The target was the addiction module toxin RelE from Bacteroidota.

Target sequence: MSFSISTLPLFDKQAKRLAKKYPSIKNDLAELIEKLADEPEQGTALGNGFYKIRLAIASKGKGKSGGARVITYVKVAHNNVYLTSIFDKSEKSTITDKELEQIFKLVP

Starting minibinder sequence: SAGEMRREVAEIARRLRRLQRRHPGNDSVQFRAWLGLVLLDGVMAALRAGKEDEARAVLRIARIFLQSAIDYSQ

Backbone model:
């Protein structure tokens, strides 16, 4: 079973900003995307199909807790995984249910 | 086959780079094309390692990013 992987415009903008700050992030994301194709439900379940994944940022330094978080939405019935949001853990500690509700409105 | 995949990698790369040139201010096109190109590097690395199943899986993902970049360019 193979999953389709897409991004939302919100994710695109956030990832572009982080890529300017952390040059390695495109390779870090490419590795995650490859793993998601085989294991779509990675990370901590946030409910309603959302997951939070720790993304190590090689150019930021050691320790996964100091990296980024990627928020995914897994639409199992359609074999789709959406990369919905990414944020630097040092700038944002968590994501709220209210934020997830807003993100859900953007998922096709 | 590995040969067919290499030819497809070259074609997708050309299309992604063309989209980037034609849409320099379009963040969605730029980011999706950028990720597609990184994924194509992964396909080639997998092929050099003899990992054809992995290469095929990554190539499928690269096709999705190409189509997405096309869609956002319109």

All structures and binding effects here were model predictions and may differ from what experiments would show.

## Design 1: D27→W, I61→L

Binder D27 (helix 2) and I61 (helix 3) had no assignable contacts, since the starting design could not be placed reliably. Together, the edits greatly helped predicted binding, and this design became the parent sequence. W27 lay against target D12 and K16 and hydrogen-bonded to the D12 backbone, while L61 met target I33, E34 and A37. Either may have supplied a nonpolar anchor.

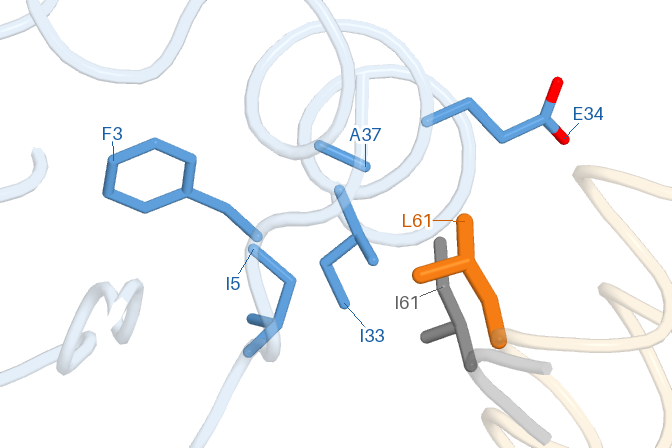
I61→L near target I33, E34 and A37, with the old side chain gray, the new one orange and target residues blue. These views use one predicted model apiece and draw its polar contacts as dashes; the description keeps to bonds found in a majority of the models.

## Design 2: A46→R

Binder A46, in helix 2, had no lasting target contact. Compared with the parent sequence, predicted binding was better, and the edit was kept. R46 formed a salt bridge with target E34, and binder E54 no longer sat close to that acid, suggesting that attraction had replaced repulsion.

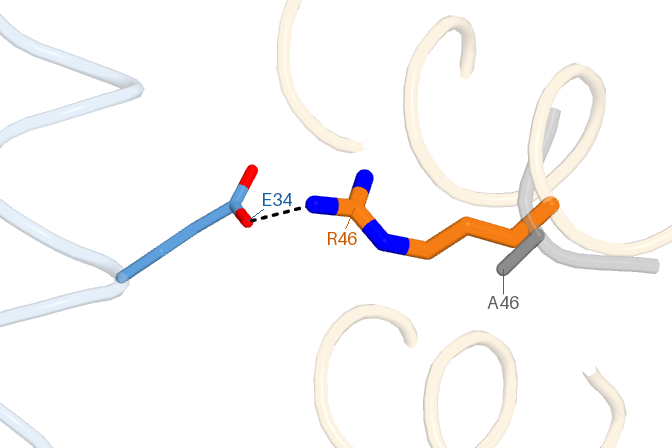
A46→R beside target E34.

## Design 3: W27→D, S68→N

Binder W27 had touched target D12 and K16, while S68 (helix 3) had no regular partner. The modelled complex was looser, so neither edit was kept. D27 gained a salt bridge to K16 but lost the D12 contacts, and N68 hydrogen-bonded to the target I5 backbone. These polar gains may not have repaid the cost of displacing water.

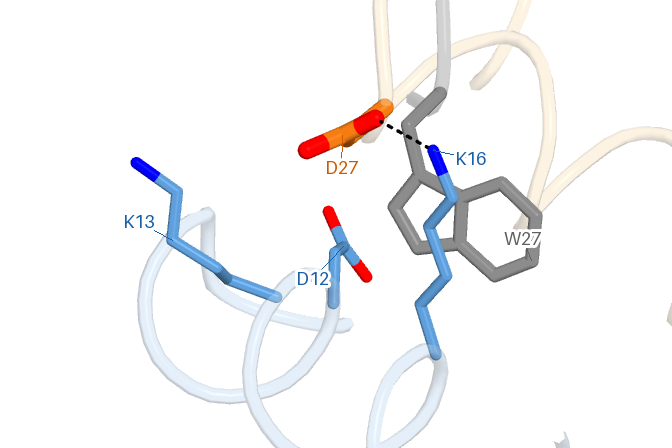
W27→D near target D12, K13 and K16.

## Design 4: L39→M, L61→Q

Binder L39 (helix 2) had grazed target A30 and E34, and L61 had rested on I33, E34 and A37. The edits made for a worse predicted binder and were dropped. M39 met target I33 and E34, while Q61 hydrogen-bonded to the target I5 backbone. Binder W34 and F65 lost target A19 and I5, respectively, so disturbed packing may have outweighed the gains.

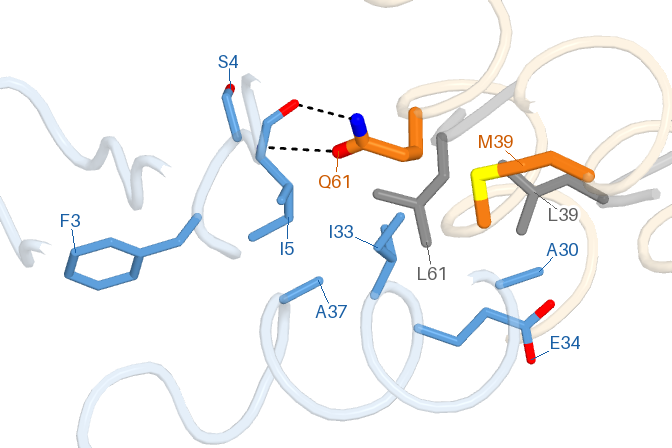
L61→Q and L39→M near target I5, I33 and E34.

## Design 5: R32→T

Binder R32 (helix 2) had hydrogen-bonded to the backbone and side chain of target T7 and formed a salt bridge with D12. Per the model, binding fell sharply, and the parent sequence stood. No reliable placement remained. Threonine, although polar, was probably too short to link T7 and D12.

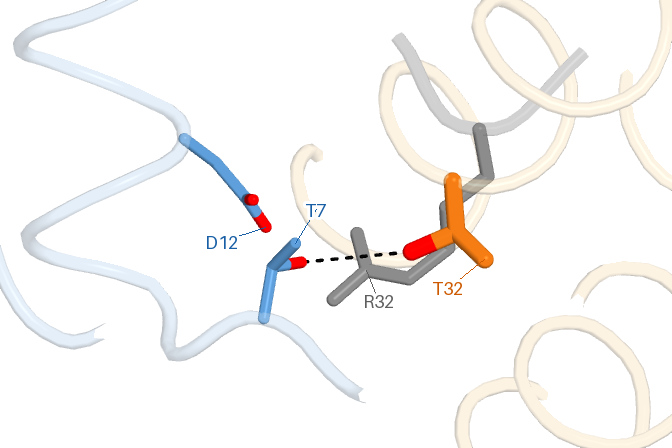
R32→T near target T7 and D12.

## Design 6: W27→D, L61→T

Binder W27 had contacted target D12 and K16, and L61 the patch around target I33. The pair badly hurt predicted binding and was discarded. D27 paired with K16, but T61 only brushed I33 and A37. The smaller, more polar threonine probably covered this nonpolar patch poorly.

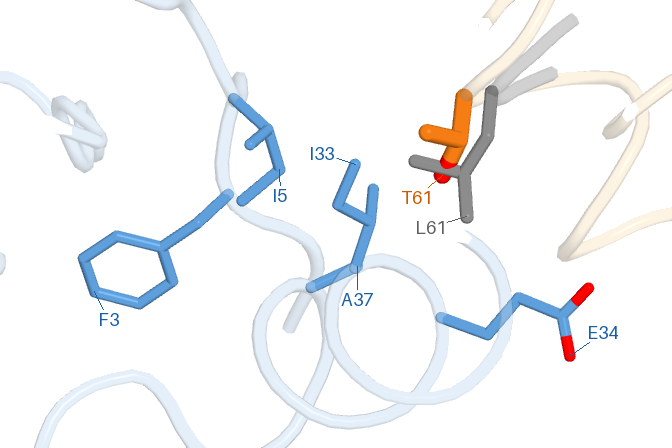
L61→T near target I33, E34 and A37.

## Design 7: R32→V, I64→V

Binder R32 had linked target T7 and D12, and I64 (helix 3) had leaned on target S4. Predicted binding was far worse than for the parent sequence, which was retained. Both valines made only glancing contact, and binder R60 lost its bond to the target F3 backbone. Shorter reach and missing hydrogen bonds were plausible causes.

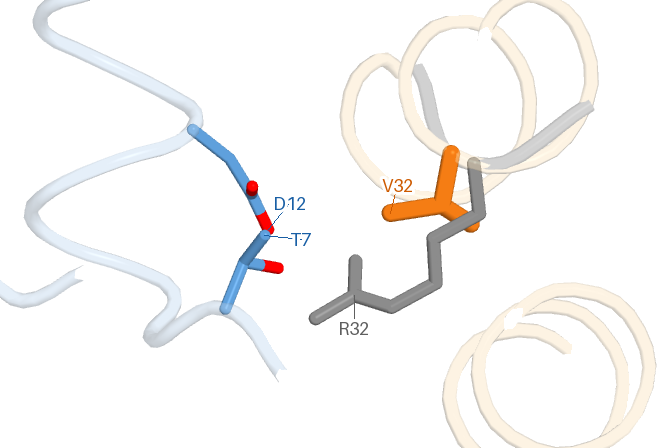
R32→V near target T7 and D12.

## Design 8: F31→N, L39→Y

Binder F31 (helix 2) had nestled among target F11, D12, A15 and L29, while L39 had skimmed A30 and E34. The complex was predicted to be much looser, and the edits were dropped. No dependable binding position emerged. Asparagine may have removed nonpolar packing, or tyrosine may have crowded the interface.

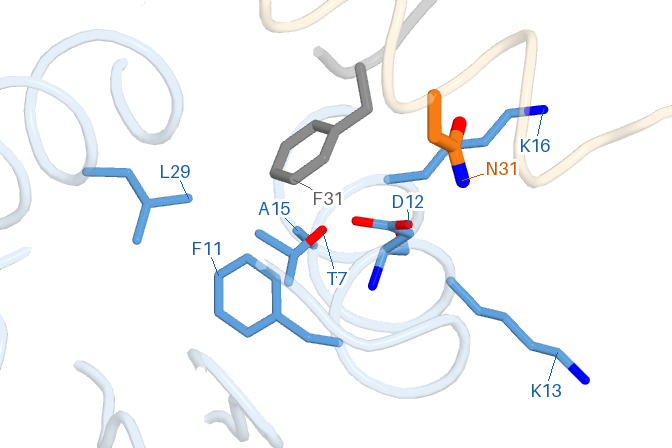
F31→N near target F11, D12, A15 and L29.

## Design 9: R32→F, I64→L

Binder R32 had bonded to target T7 and D12, and I64 had touched target S4. The edits yielded a far poorer predicted binder and were not kept. Its placement was uncertain, possibly because phenylalanine could not replace arginine's hydrogen bonds.

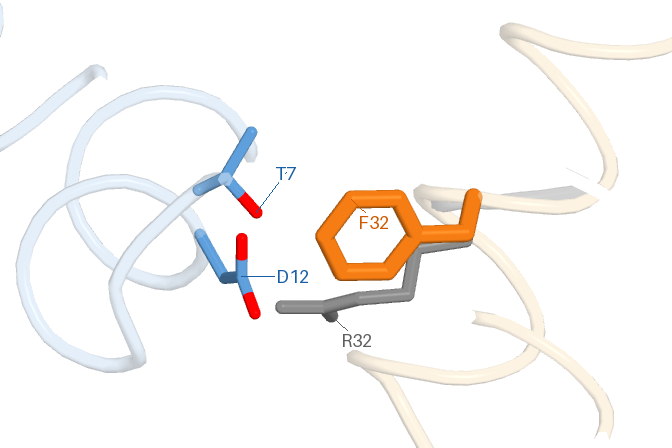
R32→F, overlaid on the parent sequence's pose, near target T7 and D12.

## Design 10: R60→S

Binder R60 (helix 3) had hydrogen-bonded to the target F3 backbone. Computed binding dropped steeply, leaving the parent sequence in place. S60 made no persistent target contact, probably because serine could not reach that far.

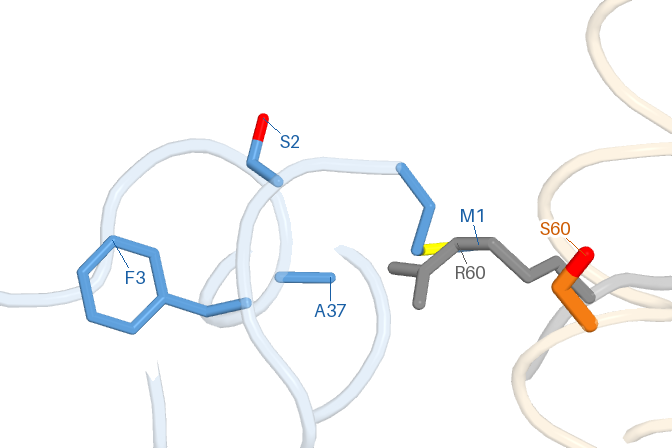
R60→S near target S2 and F3.

## Design 11: F31→N, L61→Y

Binder F31 and L61 had covered the patches around target A15 and I33, respectively. The edits severely hurt predicted binding and were discarded. The binder could not be positioned with confidence. Polarity at 31, excess bulk at 61, or both could have been responsible.

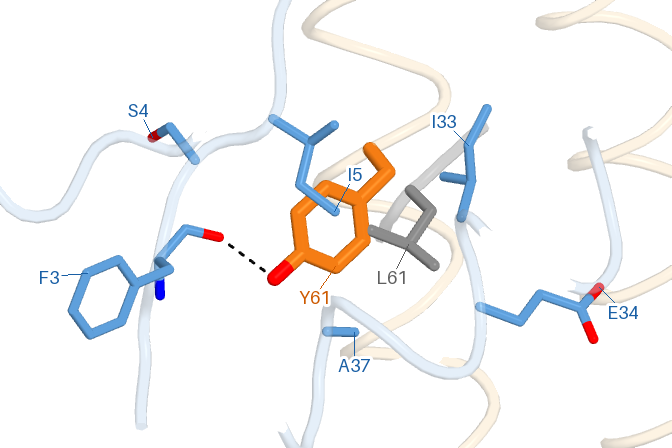
L61→Y near target I5, I33 and A37.

## Design 12: R32→G, R60→Y

Binder R32 had bonded to target T7 and D12, and R60 to target F3. The prediction was far worse than for the parent sequence, which stayed. G32 had no stable contact, and Y60 lay against target S2 without bonding to F3. Losing both polar anchors was the likely cause.

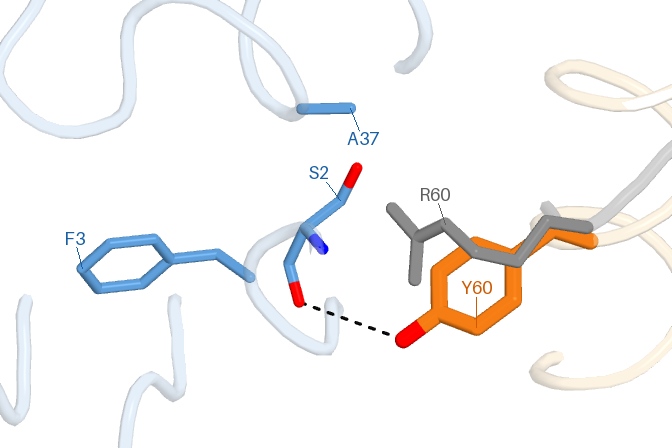
R60→Y near target S2 and F3.

## Design 13: W27→D, R32→N

Binder W27 had engaged target D12 and K16, and R32 target T7 and D12. The modelled complex was much tighter, and this design became the parent sequence. D27 formed a salt bridge with K16, and N32 hydrogen-bonded to T7 and D12. Binder S28 gained packing against D12, and binder Y72 a bond to the T7 backbone. The compact amide may have let its neighbors settle closer, although neither edit was tested alone.

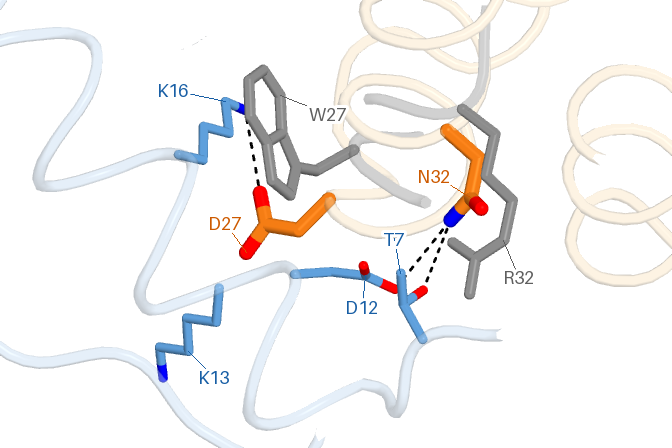
W27→D and R32→N near target T7, D12 and K16.

## Design 14: S28→V, R60→Y

Binder S28 (helix 2) had hydrogen-bonded to target D12, and R60 to target F3. The edits made for a much weaker predicted binder and were dropped. V28 touched target P9 and D12 without a hydrogen bond, Y60 scarcely reached F3 and S4, and binder N32 lost its bond to target T7. Added packing apparently could not replace these bonds.

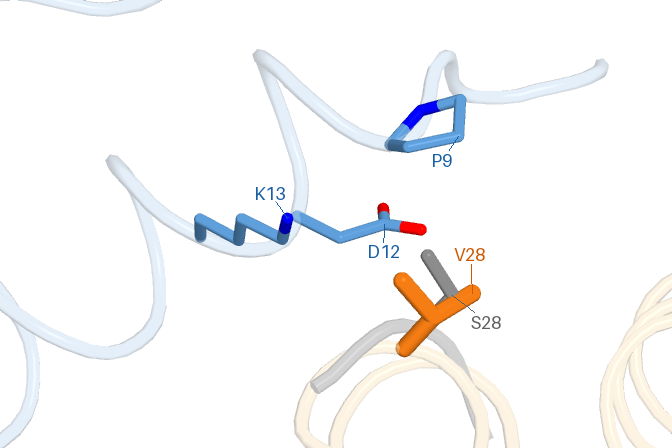
S28→V near target P9, D12 and K13.

## Design 15: F65→I, Y72→H

In binder helix 3, F65 had contacted target I5 and I33, while Y72 had rested on target P9 and bonded to the T7 backbone. Per the model, binding fell far below that of the parent sequence, which was retained. I65 merely grazed I5, and H72 grazed target T7 and D12, suggesting that the smaller side chains lacked reach.

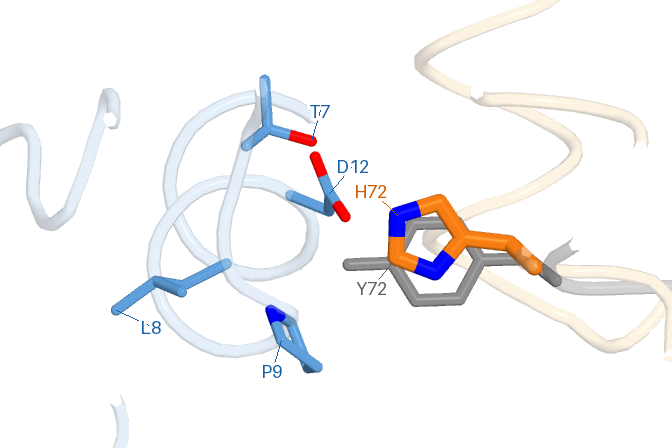
Y72→H near target T7, P9 and D12.

## Design 16: F31→M

Binder F31 had sat against target F11, D12, A15 and L29. The edit helped predicted binding and was kept. M31 retained D12 and A15, gave up F11 and L29, and reached target K16. A flexible nonpolar chain may have fitted better, though the contacts alone did not explain the gain.

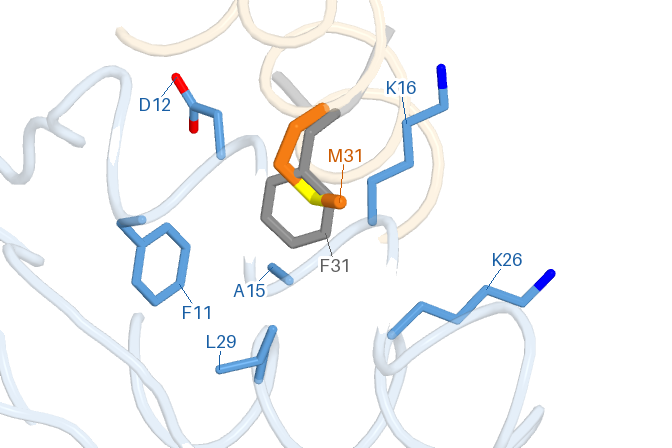
F31→M near target F11, D12, A15 and K16.

## Final sequence and target preferences

Design 16 was the best overall, with predicted binding far above that of the start. It carried F31→M, R32→N, A46→R and I61→L, with position 27 back at aspartate.

Final sequence: SAGEMRREVAEIARRLRRLQRRHPGNDSVQMNAWLGLVLLDGVMARLRAGKEDEARAVLRLARIFLQSAIDYSQ

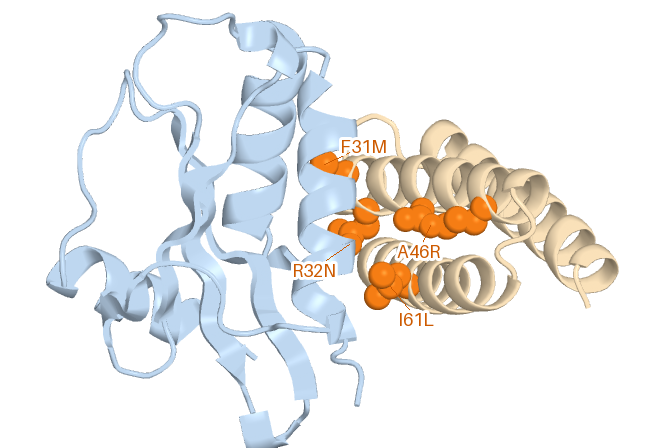
The final complex, with the target pale blue, the binder pale orange and side chains differing from the start as orange spheres.

On binder helix 2, the predictions favored hydrogen-bonding S28 and N32 facing target D12 and T7, flexible nonpolar M31 against target A15, and positively charged R46 opposite target E34. Acidic D27 complemented target K16, but featured in an improvement only alongside N32. Binder W34, L35 and V38, never edited, supplied nonpolar packing.

On helix 3, they favored nonpolar L61 near target A37 and the long donor R60 reaching the target F3 backbone. Nonpolar I64 and aromatic F65 and Y72 covered target S4, I5 and P9, though their individual contributions were not isolated.

The predictions argued against threonine at binder position 32 and serine at 60. Less certainly, because the edits came in pairs, they also disfavored glycine or nonpolar residues at 32, valine at 28, asparagine at 31, tyrosine at 60, polar or bulky residues at 61, and smaller side chains at 65 and 72.